Q: The target is a laccase domain-containing protein from a Cloacimonadota bacterium.

Target sequence: MKTWLHLGEKTPDYRRVMSAQDDIRIGGKIIPKGRTVIAEQIAGAGIHVCSEADGGAGWGDHSQIAGVDALITSVPGQYLLVRTADCYPVLLQDAQNRAVAAIHSGREGTRLNIVGKTVRVLQDEYGILPAEITAHIGAGICARHYEVDEATWESFNTSLKEMGCAADAAPAGSRHLDLRLAIFRQLIAAGIPFYDIEQQFVCTLESAVHHSYRRDRTSNRQMNLIGLEYE

Starting nanobody: QVQLQESGGGLVQPGGSLRLSCAASGSTDDIDEMGWYRQAPGKQREQVATINVLGLIDYADSVKGRFTISRDNAKNTVYLQMNSLKPEDTAVYYCNAGWAVMGEIFKESWGQGTQVTVSS

Here is the predicted structure of the unmutated complex.
Amino acid sequence: MKTWLHLGEKTPDYRRVMSAQDDIRIGGKIIPKGRTVIAEQIAGAGIHVCSEADGGAGWGDHSQIAGVDALITSVPGQYLLVRTADCYPVLLQDAQNRAVAAIHSGREGTRLNIVGKTVRVLQDEYGILPAEITAHIGAGICARHYEVDEATWESFNTSLKEMGCAADAAPAGSRHLDLRLAIFRQLIAAGIPFYDIEQQFVCTLESAVHHSYRRDRTSNRQMNLIGLEYE
Amino acid sequence: QVQLQESGGGLVQPGGSLRLSCAASGSTDDIDEMGWYRQAPGKQREQVATINVLGLIDYADSVKGRFTISRDNAKNTVYLQMNSLKPEDTAVYYCNAGWAVMGEIFKESWGQGTQVTVSS
Repeated sequence: MKTWLHLGEKTPDYRRVMSAQDDIRIGGKIIPKGRTVIAEQIAGAGIHVCSEADGGAGWGDHSQIAGVDALITSVPGQYLLVRTADCYPVLLQDAQNRAVAAIHSGREGTRLNIVGKTVRVLQDEYGILPAEITAHIGAGICARHYEVDEATWESFNTSLKEMGCAADAAPAGSRHLDLRLAIFRQLIAAGIPFYDIEQQFVCTLESAVHHSYRRDRTSNRQMNLIGLEYE
Repeated sequence: QVQLQESGGGLVQPGGSLRLSCAASGSTDDIDEMGWYRQAPGKQREQVATINVLGLIDYADSVKGRFTISRDNAKNTVYLQMNSLKPEDTAVYYCNAGWAVMGEIFKESWGQGTQVTVSS
């Protein structure tokens, strides 16, 4: 088994791929829609462990996986898709390729520690130790551009402080959130070594090649995928 | 909740024109984007044109230069002017409205669809 992953940009665009007849094309690789699972993404901390029957969820008449923002699979030839425009995609890779995870971590999912909970599920379901995980944090909105109201700011920072993952944004006293730093600290707290956390360090709002809801009020989304393949 | 009412479909000869309308009602202040999608028999629904609250417009390549989307914000209505129609434009055309709850949770509503038939 091997793992394949992709942290997306504007192309291919989720909404356009949804409207197309063809399977997903990324570079020279073709990924079958019938082997790909899509989460509903309700800004929560729900996690679904996929089965063979979940392949194709979210395509055509097959519903997305309801109520979840994270997916896990151990099914060979199955791919997980999370979509983003400012919220952070986090892809989890196992050193022994036993399972993979795709996580949508936006403001509320980060406040609820969806990434830490997903690491726990990998351990509980497959015996995968956090030290055996490589995490990939994709592009998302940076703290420079993510101002929120005071109640949201207070709730987020209180929750992160209570879990030992405080992520104060600069400048001090601003009502900005640093989701990337919070996610990074949550992965550390979950036991992933710092040298196994890969980060793109790309702000979707500042990048011309990423969709950003805050910038454009767009319904278009990056496609972020991870899957298990036969060698 | 957002309700969408489509109108303006019909039968037209190749090279002809039609104008589709979609009126939005309900909680329309939160709408980020409206647009038109179409579904031909045996095919998946495809994007035709979208316009967002900032005035950004996106067209499918197959309709660029022939179709024009516009919005009347006072009436919460979007229009699709379809010129130089071809038989391959035959489809059910659906209005769509999208918004993001708290900037994170994407929601959308669909109209019932209106048939456009381009036939000799």

A: All structures and binding effects discussed here are computed, not measured.

Q: If I introduce E33K/L56I/G103D into the binder, does predicted binding go down?

A: Yes, it drops sharply, so the starting nanobody remains the working design. Originally, E33 hydrogen-bonds to target S219, L56 rests against target D216, and G103 grazes target Y213. The candidate cannot be placed reliably on the target, and no single mutation can be blamed.

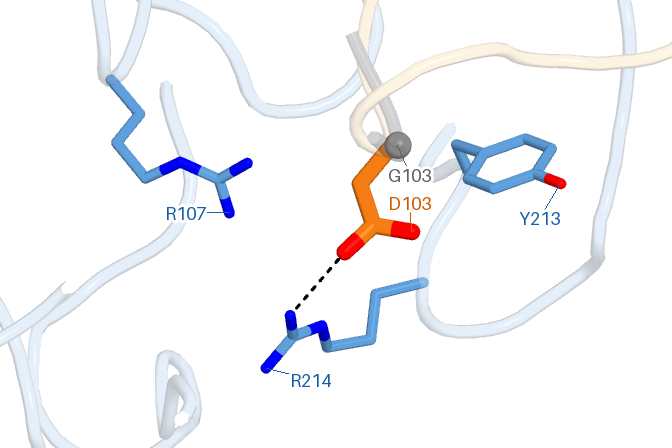
G103D is shown with target R107, Y213 and R214, with the old residue in gray, the new in orange and the target in blue. Dashes in these pictures mark polar contacts in a single prediction; the discussion ignores those that don't recur across predictions.

Q: What would you expect D32T/E104R/F106D to do to binding strength?

A: Probably weaken it greatly, so it is dropped. The candidate has no dependable docking position. It removes salt bridges from D32 to target R217 and from E104 to target R107, plus the ring lying against target R15 and S219. Losing acids beside arginines plausibly contributes.

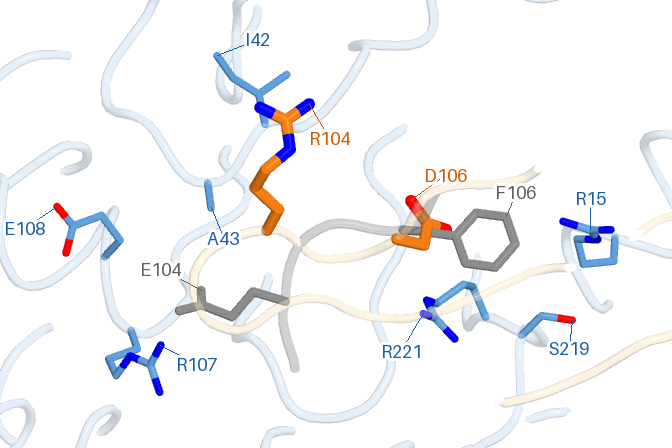
E104R/F106D is overlaid on the earlier pose, near target R15, A43, R107 and S219.

Q: Does G98T favor or disfavor binding?

A: It favors predicted binding and joins the working design. Glycine makes no lasting contact, whereas threonine packs against target S219, perhaps filling a small gap.

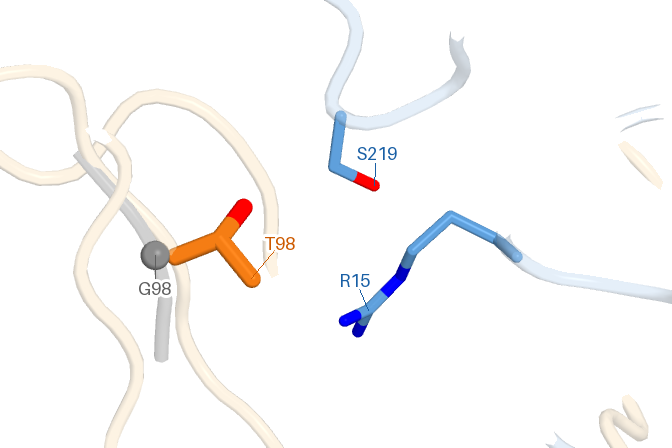
G98T is shown with target R15 and S219.

Q: Is the V101I candidate predicted to be the better binder?

A: No, it is predicted to be comparable, and valine stays. Neither residue at this CDR3 position steadily touches the target, so the extra carbon seems to add nothing.

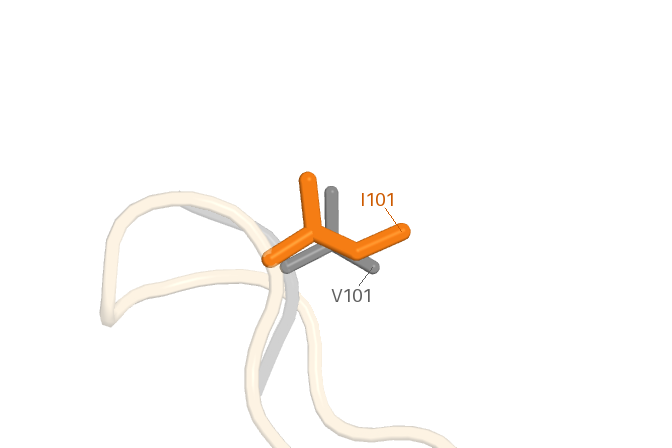
V101I is shown, with no target residue near enough to draw.

Q: If I introduce D32Y/D58Y/F106L, does binding go down?

A: Yes, predicted binding falls steeply, and the working design stands. The tyrosines remove salt bridges from D32 to target R217 and from D58 to target R16, while leucine replaces the ring beside target R15 and S219. No trustworthy complex emerges to show which change matters.

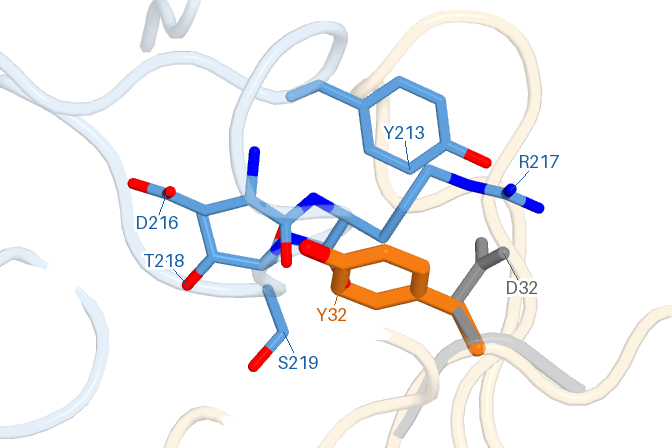
D32Y is overlaid on the earlier pose, near target Y213 and R217.

Q: What do you expect I57T to do, if anything?

A: Probably nothing to predicted binding, so it is not adopted. Neither residue at this CDR2 position holds a target contact. Binder L54 loses its packing with target R217, at no evident cost.

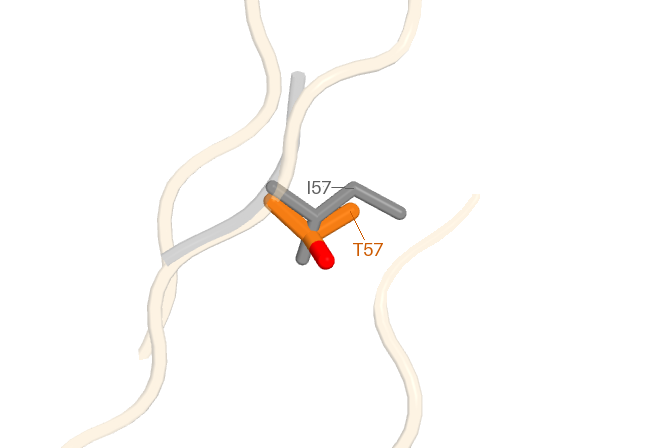
I57T is shown, with no target residue within drawing range.

Q: Comment on whether E33D/D58P/A100G favors binding.

A: It strongly disfavors predicted binding and is set aside. D33 still hydrogen-bonds to target S219 and adds a bond to its backbone. However, P58 loses the salt bridge to target R16, G100 only brushes target Y213 where alanine packs, and binder L56 leaves target D216. Proline might also distort CDR2, but the effects cannot be separated.

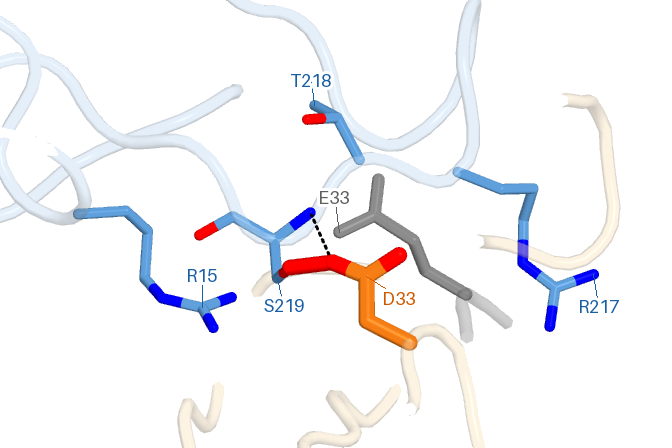
E33D is shown with target R15, R217, T218 and S219.

Q: Is N52T predicted to give the better binder?

A: Yes, it is predicted better and is carried forward. Both residues hydrogen-bond to the backbone of target D216, so the contacts do not explain the gain. Branched threonine may hold CDR2 more steadily.

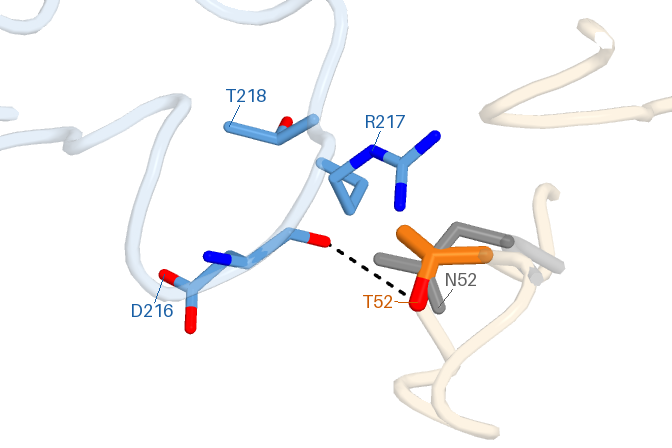
N52T is shown with target D216, R217 and T218.

Q: With T52L/L54Y/D58F, does binding go down?

A: Yes, it is predicted to drop greatly, so none is kept. L52 exchanges the hydrogen bond to target D216 for packing on target T218, and F58 touches target R16 without pairing with its charge. Y54 retains leucine's partners. Binder L56 also loses target D216, and the backbones of binder Y59 and M102 lose bonds to target R16 and R107, respectively. Added bulk seems a poor substitute for these interactions.

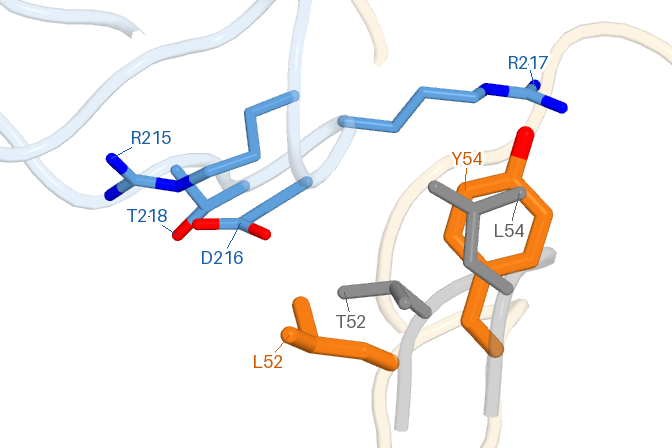
T52L/L54Y is shown with target R215 through T218.

Q: What would you expect from E33Y?

A: Probably much weaker binding, so glutamate stays. This CDR1 residue trades its hydrogen bond to target S219 for contact with target T218. The ring may fit poorly, and it removes a negative charge from an arginine-rich neighborhood.

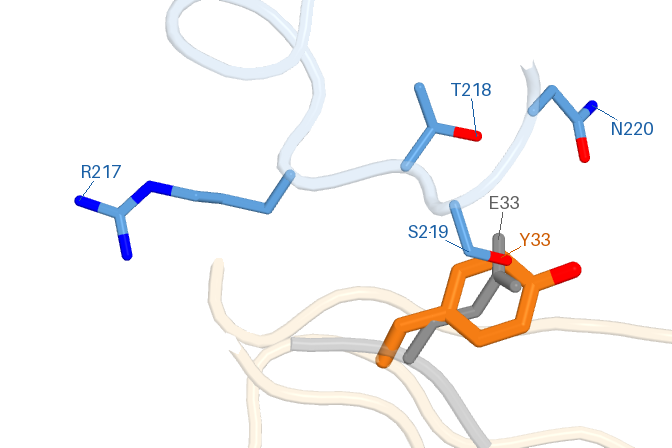
E33Y is shown with target R217 through N220.

Q: Does D58T favor or disfavor binding?

A: It is predicted to do neither, and aspartate remains. The salt bridge to target R16 fades to a glancing contact, while binder E33 gains a bond to the backbone of target S219 and binder T52 meets target R217. Either the bridge is dispensable or these gains offset it.

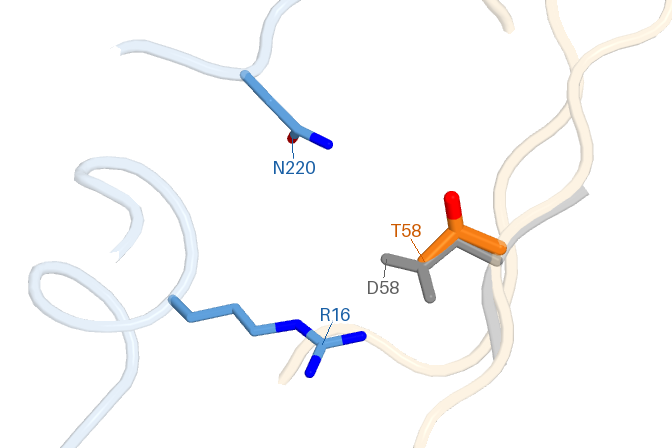
D58T is shown with target R16 and N220.

Q: Is I57T/G103E/F106L predicted to be the better binder?

A: Yes, it is predicted better, and all three enter the working design. Where glycine only skims target Y213, E103 packs against it and forms a salt bridge with target R214. L106 touches target R15 and S219, whereas F106 at this stage touches only S219. T57 still makes no steady contact. Binder E104 gains packing with target C87 and G106, while binder M102 loses its backbone bond to target R107. The new charge pair is a plausible cause, but no candidate isolates it.

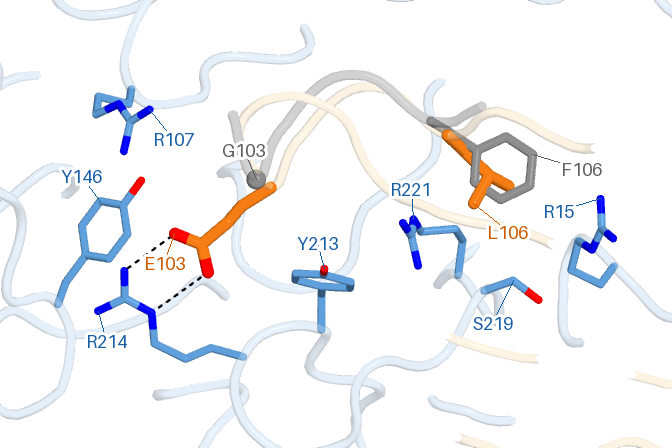
G103E/F106L is shown with target R15, Y213, R214 and S219.

Q: If I introduce T98I, does binding go down?

A: Yes, predicted binding drops, so threonine stays. Isoleucine still packs against target S219, but binder N96 loses its hydrogen bond to target R15. New contacts from binder E33 to the target's S219 backbone and from binder L106 to target R221 apparently do not compensate. Threonine's smaller size or polarity may suit this spot.

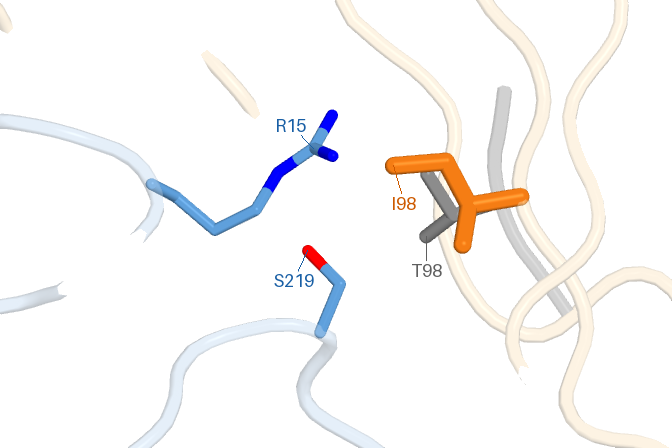
T98I is shown with target R15 and S219.

Q: What would you expect L54K to do to binding?

A: Probably nothing by the prediction, and leucine is retained. Both residues lie against target D216 and R217, suggesting that lysine's carbon chain can stand in for leucine. Binder E33 gains a bond to the backbone of target S219 without evident benefit.

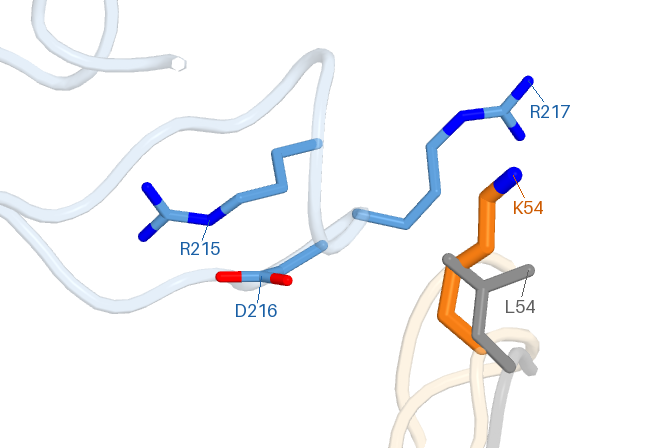
L54K is shown with target R215, D216 and R217.

Q: Which design comes out best overall?

A: The one carrying N52T/I57T/G98T/G103E/F106L. It is predicted to bind far better than the start, with a confidently modelled interface.

Final sequence: QVQLQESGGGLVQPGGSLRLSCAASGSTDDIDEMGWYRQAPGKQREQVATITVLGLTDYADSVKGRFTISRDNAKNTVYLQMNSLKPEDTAVYYCNATWAVMEEILKESWGQGTQVTVSS

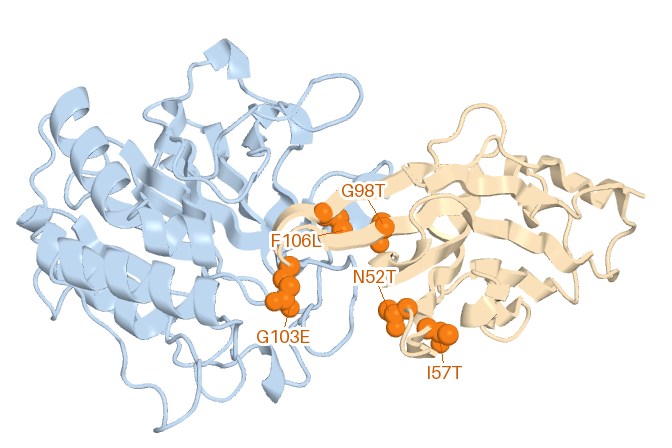
The final complex shows the target in pale blue and the binder in pale orange, with mutated side chains as orange spheres.

Q: What does this target want from a binder?

A: The predictions favor acidic side chains facing its arginines: binder D32, E103 and E108 pair with target R217, R214 and R15, respectively. Binder D58 pairs with target R16 but tolerates threonine. Binder E104 bonds to the target backbone at R107 and E108.

Along the target loop from Y213 to S219, single mutations support glutamate at binder position 33 and compact threonines at 52 and 98. Binder L54, L56, A100, I105 and L106 supply nonpolar packing, although 54 also accepts lysine. Binder positions 57 and 101 tolerate the substitutions tried.

The predictions argue against tyrosine at 33 and isoleucine at 98. Every combination that removes an interface acid's charge also fares far worse, although those candidates cannot assign blame to individual mutations.